The starting design was a nanobody set against shikimate kinase from Verrucomicrobiae.

Target sequence: MAQATAAENASDTPPNQGRRRNLVLIGFMGTGKSSVGRRVAESLGFQFVDTDQMVIKYAGKSIAQIFADEGEERFRELETEALRRCTLADGQVIATGGGIVTQPRNHGLLQLAGHVVWLTAKPDTVLDRVSRNHDRPLLQTDDPLATIRDLYASRVELYRACAAEEIDTTNLSLEETAHGLSESARIALG

Starting nanobody sequence: EVQLVESGGGLVQAGGSLRLSCAASGFLFDIIAMTWYRQAPGKEREWVAAIYRSGRTKYADSVKGRFTISRDNSKNTVYLQMNSLKPEDTAVYYCNVRKLVSDFIIKDYWGQGTQVTVSS

Predicted complex (target, then binder):
Amino acid sequence: MAQATAAENASDTPPNQGRRRNLVLIGFMGTGKSSVGRRVAESLGFQFVDTDQMVIKYAGKSIAQIFADEGEERFRELETEALRRCTLADGQVIATGGGIVTQPRNHGLLQLAGHVVWLTAKPDTVLDRVSRNHDRPLLQTDDPLATIRDLYASRVELYRACAAEEIDTTNLSLEETAHGLSESARIALG
Amino acid sequence: EVQLVESGGGLVQAGGSLRLSCAASGFLFDIIAMTWYRQAPGKEREWVAAIYRSGRTKYADSVKGRFTISRDNSKNTVYLQMNSLKPEDTAVYYCNVRKLVSDFIIKDYWGQGTQVTVSS
Repeated sequence: MAQATAAENASDTPPNQGRRRNLVLIGFMGTGKSSVGRRVAESLGFQFVDTDQMVIKYAGKSIAQIFADEGEERFRELETEALRRCTLADGQVIATGGGIVTQPRNHGLLQLAGHVVWLTAKPDTVLDRVSRNHDRPLLQTDDPLATIRDLYASRVELYRACAAEEIDTTNLSLEETAHGLSESARIALG
Repeated sequence: EVQLVESGGGLVQAGGSLRLSCAASGFLFDIIAMTWYRQAPGKEREWVAAIYRSGRTKYADSVKGRFTISRDNSKNTVYLQMNSLKPEDTAVYYCNVRKLVSDFIIKDYWGQGTQVTVSS
């Protein structure tokens, strides 16, 4: 079973054009990329990585400090480099920042990095989930639900264009989402 | 970075009109709102009007019915049409863009301001 699948992919099916054997998660904040991603990585025996944490590690300072010292353009450069580094290895579940799709130069890198899955949820559900984490700046706006709706609407077509697969997490538990995503990854990554 | 350039200020008689413009350039992704503020001498900066990404608008009570905020997406420009101007509208008017720059950071960008002076 596993032996035949591996042999057939190596001999009969042309290799994916450099696409790595990774699962890549995109989506708006509050859709479970980190929590689901960690669970799926454990299930697959893959390494969990987070592009924002990679940026922090490479820069040697927090994202807030990068913005204060060097500005948004520098953060976006480091984000792209973190994603590029992900294209150099297999066996990863890669959680990305919610804005990674806003930079066109990242779109090809997402495809090279692996099987891209968009985790989505309705704006009301996003608000409920982010409300449990007081560190989210969107809660500091005068109308957080309206802000989430507006930003989500501005990004939806970008997520759709980058994704090979979409999973709506609105009515799914962490366990249900992780199970379904693990199965999708096994199929897509062979 | 976002850069903002205001224009359209000047001296006008009470009851008159002015149209302010704010041209935005740079990284314009994930804008939450574009907003006009004003600051009169010796006073704190006060919020005047906002237009959100969706097109929703909000106004301070002191300007409702007299001021209209609008946006031209093709020029990345926001306007403030000010009618029935009063001496108390005299202030430096500032354009602000508020945007999400990462999942964890909201940043405000400001222009240099444009002076509006309303004489009686």

Residues are numbered sequentially along each chain, without an antibody scheme. Every structure, and every gain, loss or tie in binding, was computed rather than measured.

The binder's CDR3 laid V101, S102 and I105 against target F67, and L100 against target M29, L138 and L151. Salt bridges joined binder K99 to target E72, D30 to R155, R56 to D150 and K58 to D142. Each variant was compared with its parent, the best design up to that point.

Bearing the D103E mutation in CDR3, the binder was predicted to bind the target less strongly. The aspartate had touched target M29 and hydrogen-bonded to the backbone of G98, despite the like charge of D52 nearby. Glutamate kept M29 and reached target K33 and R136 for salt bridges, but lost the backbone bond, which may have mattered more. D103 stayed.

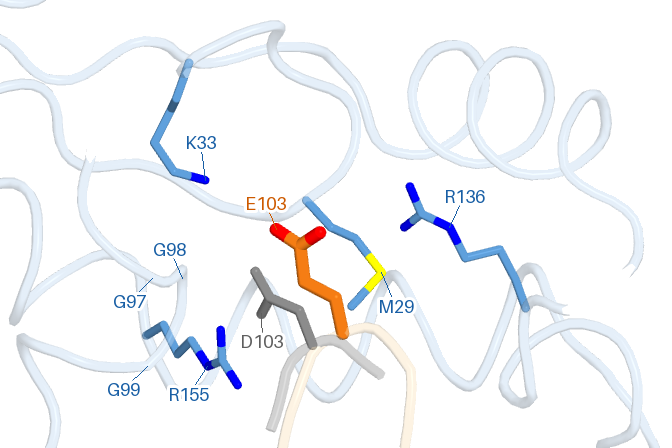
D103E near target M29, K33, G98 and R136, with the old side chain gray, the new one orange and target residues blue. Each close-up shows one of several predicted models, with close polar atoms joined by dashes; the text follows the consensus of the predictions, so the two can differ.

F27L with I31L, both in CDR1, left predicted binding about equal to the parent's. L27 rested on target E72 and E73 as phenylalanine had, and either residue at 31 only grazed target L151. These hydrophobic exchanges altered little and were not kept.

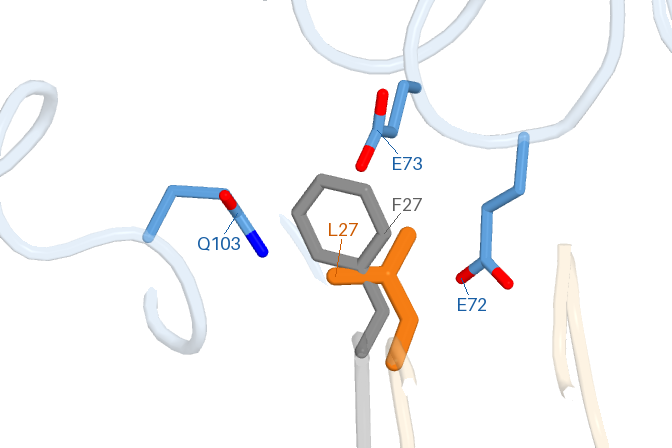
F27L beside target E72, E73 and Q103.

As a variant of the parent, R56Y with F104L was a far weaker predicted binder and could not be placed reliably. The mutations removed the charge that paired with target D150 and the ring that lay on target R136. Either loss could have been responsible.

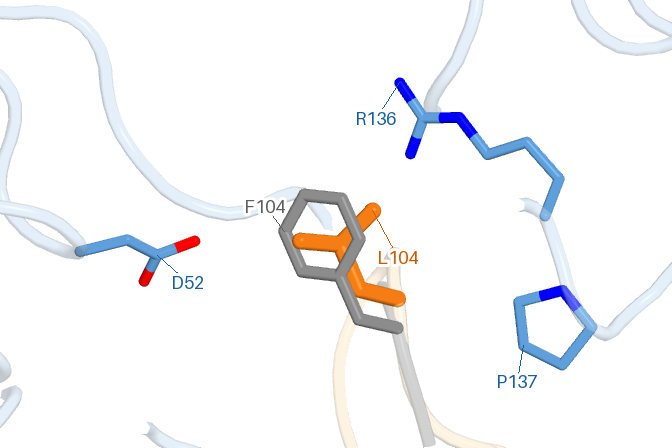
F104L with target D52, R136 and P137.

The modelled interaction between the target and the F27R, F104I variant was essentially unaffected. R27 gained a salt bridge to target E73 and a hydrogen bond to Q103, but approached the positive R76 and R105. I104 only brushed target R136 and P137. Gains and losses may have cancelled, and the parent stood.

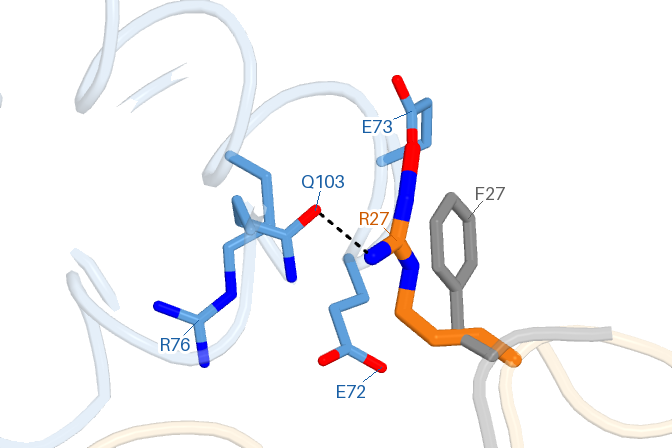
F27R among target E72, E73, R76 and Q103.

With F27I, I32E and S102K, the computed complex seemed far more loosely bound, and its geometry was uncertain. Binder I32 had lain against target T147 and L151, and S102 against F67. Placing charges on these largely nonpolar patches was plausibly costly, though no mutation could be singled out.

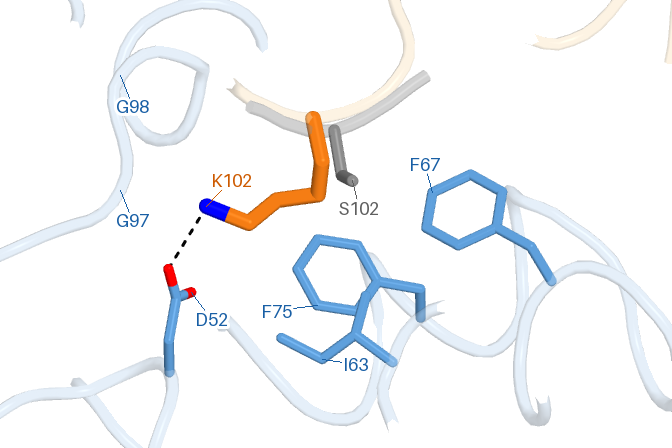
S102K near target D52, I63, F67 and F75.

Predicted binding after F27S, K99R and S102M deteriorated sharply, with no dependable binding mode. Serine removed the ring lying on target E72 and E73, while arginine preserved the charge facing E72. Like the preceding variant, this one enlarged binder S102, hinting at limited room beside target F67.

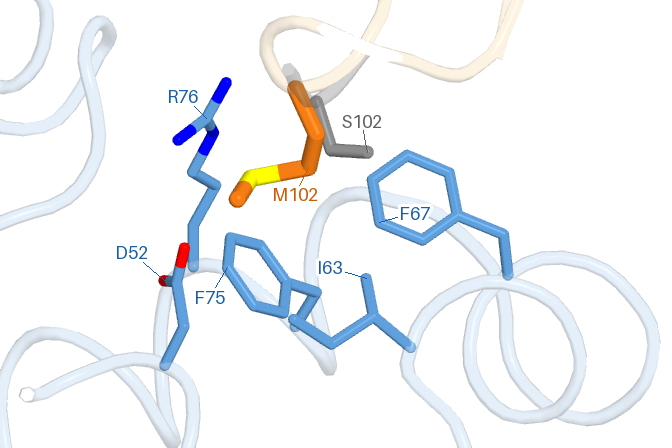
S102M near target I63, F67, F75 and R76.

Bearing F27Y, Y52R and R53L, the binder was predicted to bind more strongly. Tyrosine kept a ring on target E72 and added hydrogen bonds to T102 and Q103. In CDR2, R52 replaced a hydrogen bond to target D142 with salt bridges to D142 and D150, and also bonded to T147. L53 still touched target D150 but no longer S154. The credit could not be divided, and all three mutations entered the new parent.

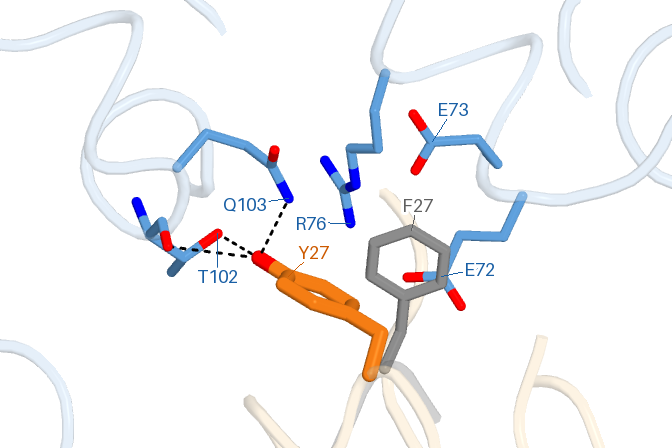
F27Y with target E72, E73, T102 and Q103.

D30K, S54A and F104H together rendered the binder far less potent in the prediction, leaving its placement unresolved. D30 had paired with target R155, so lysine probably turned attraction into repulsion. Binder S54 had scarcely reached target D150 and F104 had lain on R136, and their replacement may also have contributed. The variant was dropped.

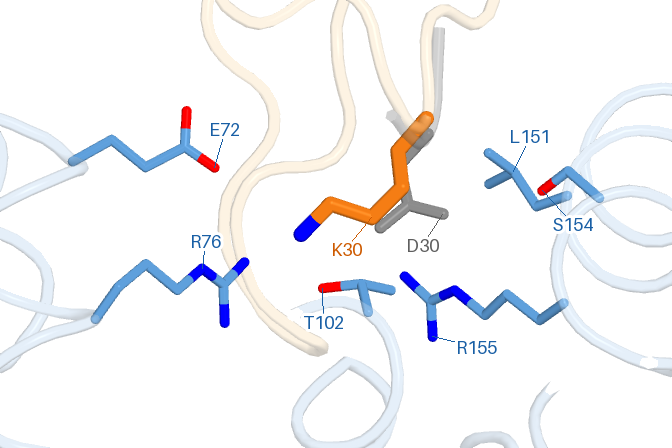
D30K near target L151, S154 and R155.

As a variant of the parent, I105L was a stronger predicted binder and was carried forward. Isoleucine had touched target I63, A64 and F67. Leucine touched A64 and F67, while binder V101 lost contact with target E72. The contacts did not explain the gain, although leucine's different branching may have suited this hydrophobic patch.

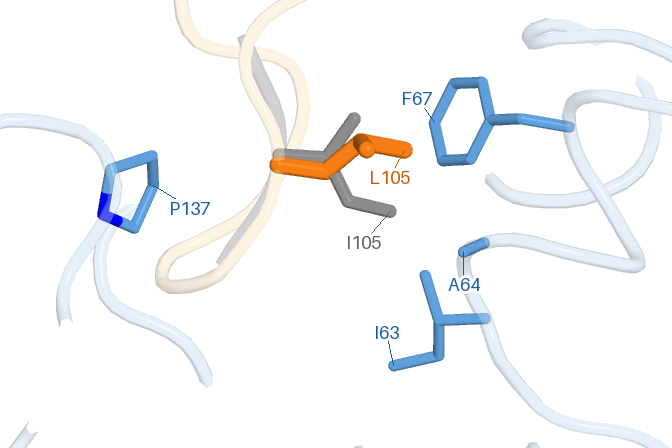
I105L against target I63, A64 and F67.

The modelled interaction between the target and the K99R, F104Y variant benefited. R99 preserved the salt bridge to target E72, though close to the positive R76. Y104 only skimmed target D52, R136 and P137, where phenylalanine had rested on R136. Elsewhere, binder Y27 gained a hydrogen bond to target E73, and binder K107 settled against F67. This variant became the parent.

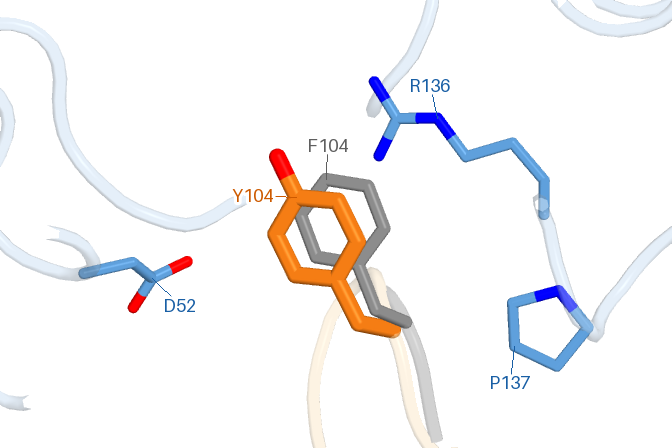
F104Y beside target D52, R136 and P137.

With Y104F and I106A, the computed complex seemed much more loosely bound. F104 again rested on target R136, and both A106 and binder L100 touched P137, so the contacts showed no obvious defect. Since earlier parents had tolerated F104, the smaller hydrophobic surface of alanine was the likelier cause, though it was not tested alone. Neither mutation was kept.

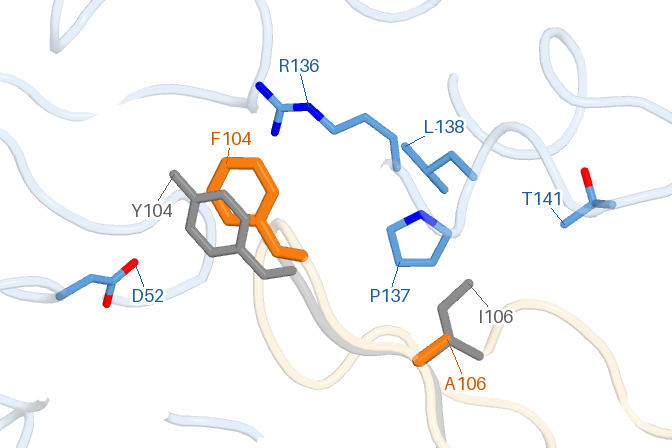
Y104F and I106A near target R136, P137 and L138.

Predicted binding after the reversion R99K deteriorated. Lysine still paired with target E72 and no longer crowded R76, but binder Y27 lost its hydrogen bond to target E73. This isolated the value of arginine in this parent, perhaps as support for the neighbouring contacts, and suggested that K99R had not itself caused the sharp loss seen with F27S and S102M. R99 stayed.

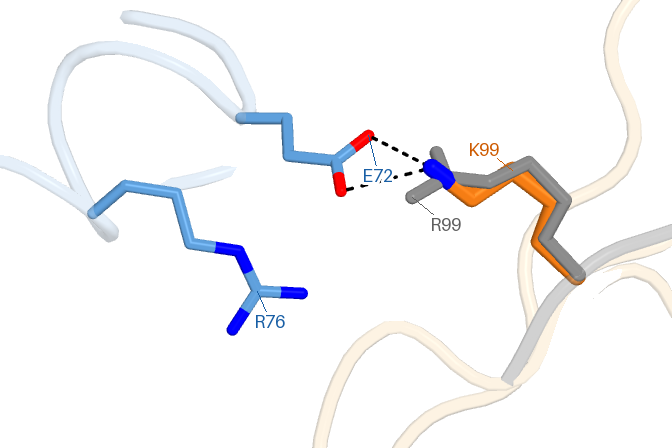
R99K with target E72 and R76.

Bearing V101D, the binder was predicted to bind far less strongly, and no trustworthy complex emerged. Valine had pressed on target F67 while its backbone hydrogen-bonded to R76. A carboxylate there would probably have shed water to face an aromatic ring, with the acidic target E72 nearby. Valine was retained.

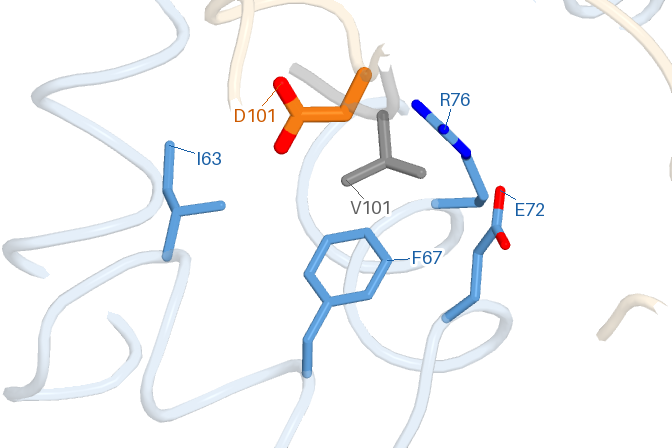
V101D laid onto the parent's pose, near target I63, F67, E72 and R76.

F29T, I32S and L105F together rendered the binder far less potent than the parent in the prediction. F29 had covered target R76, T102 and Q103, whereas threonine hardly reached T102. S32 touched target T147 and D150, F105 touched A64 and F67 but not I63, and binder Y27 slipped off R76. Both a thinner CDR1 surface and a bulkier residue at 105 were plausible causes.

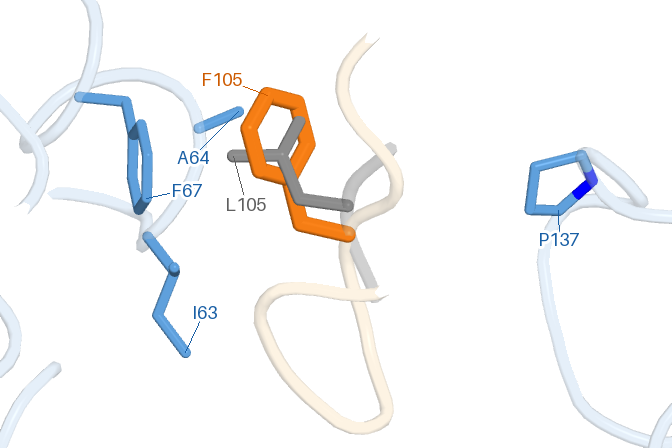
L105F against target I63, A64 and F67.

As a variant of the parent, V101P with Y104L was a weaker predicted binder. Proline kept valine's contact with target F67 and its backbone bond to R76, while L104 lightly touched target I63, R136 and P137. Binder Y109 lost a hydrogen bond to target E72, possibly through a shift in the loop. The parent was kept.

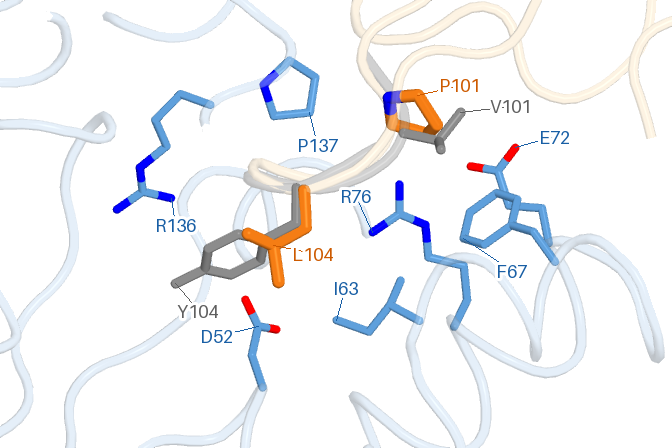
V101P and Y104L near target I63, F67, R76, R136 and P137.

The modelled interaction between the target and the R52Y revertant was about the same as the parent's. Tyrosine hydrogen-bonded to target D142 but gave up arginine's salt bridges and its contacts with A146 and T147. Binder L53 gained contact with target L151, and I106 with L138, perhaps in compensation. The earlier triple mutation may therefore have owed more to F27Y or R53L. R52 remained.

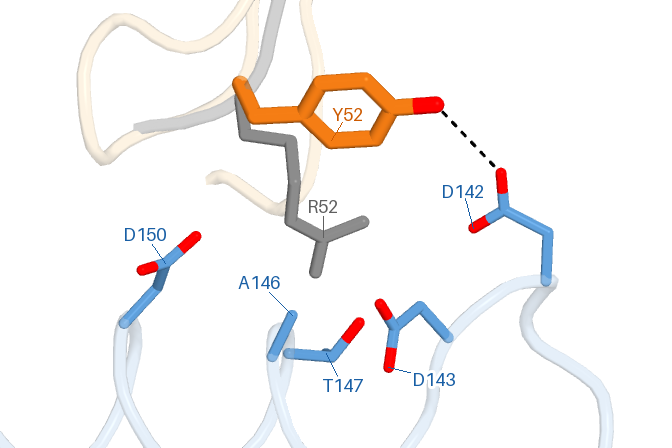
R52Y among target D142, A146, T147 and D150.

The best design overall carried F27Y, Y52R, R53L, K99R, F104Y and I105L. It was predicted to bind far better than the start, through a confidently modelled interface.

Final sequence: EVQLVESGGGLVQAGGSLRLSCAASGYLFDIIAMTWYRQAPGKEREWVAAIRLSGRTKYADSVKGRFTISRDNSKNTVYLQMNSLKPEDTAVYYCNVRRLVSDYLIKDYWGQGTQVTVSS

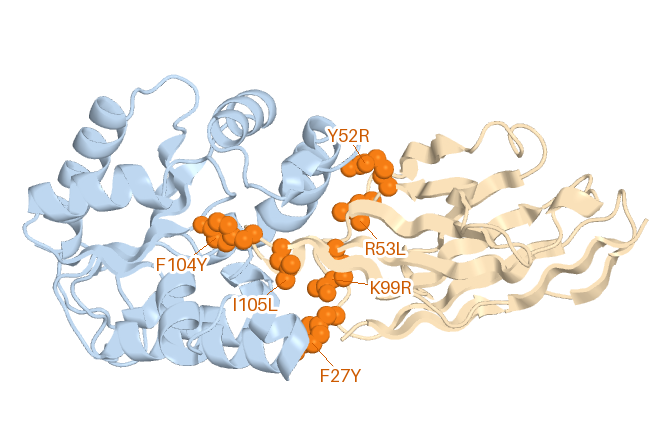
The final complex, with the target pale blue, the binder pale orange and the side chains that differ from the start as orange spheres.

The predictions favored a hydrophobic CDR3 core with polar contacts around it. The target patch of I63, A64 and F67 suited binder V101 and L105, while binder L100 covered M29 and L151, and I106 covered P137. Binder position 99 did better with arginine than lysine opposite target E72, and 103 with aspartate than glutamate beside target G98. In CDR1, the best design set the rings of Y27 and F29 against the target surface around E72, R76 and T102, and paired D30 with R155. Basic CDR2 residues faced target D142, D143 and D150, although binder position 52 accepted tyrosine about equally well.

The clearest thing to avoid was an acidic residue at binder position 101. On the weaker evidence of combined mutations, the predictions also disfavored enlarging S102, shrinking F29 or I106, making I32 polar, and removing or reversing the charges at 30 and 56. Added salt bridges did not by themselves ensure better predicted binding.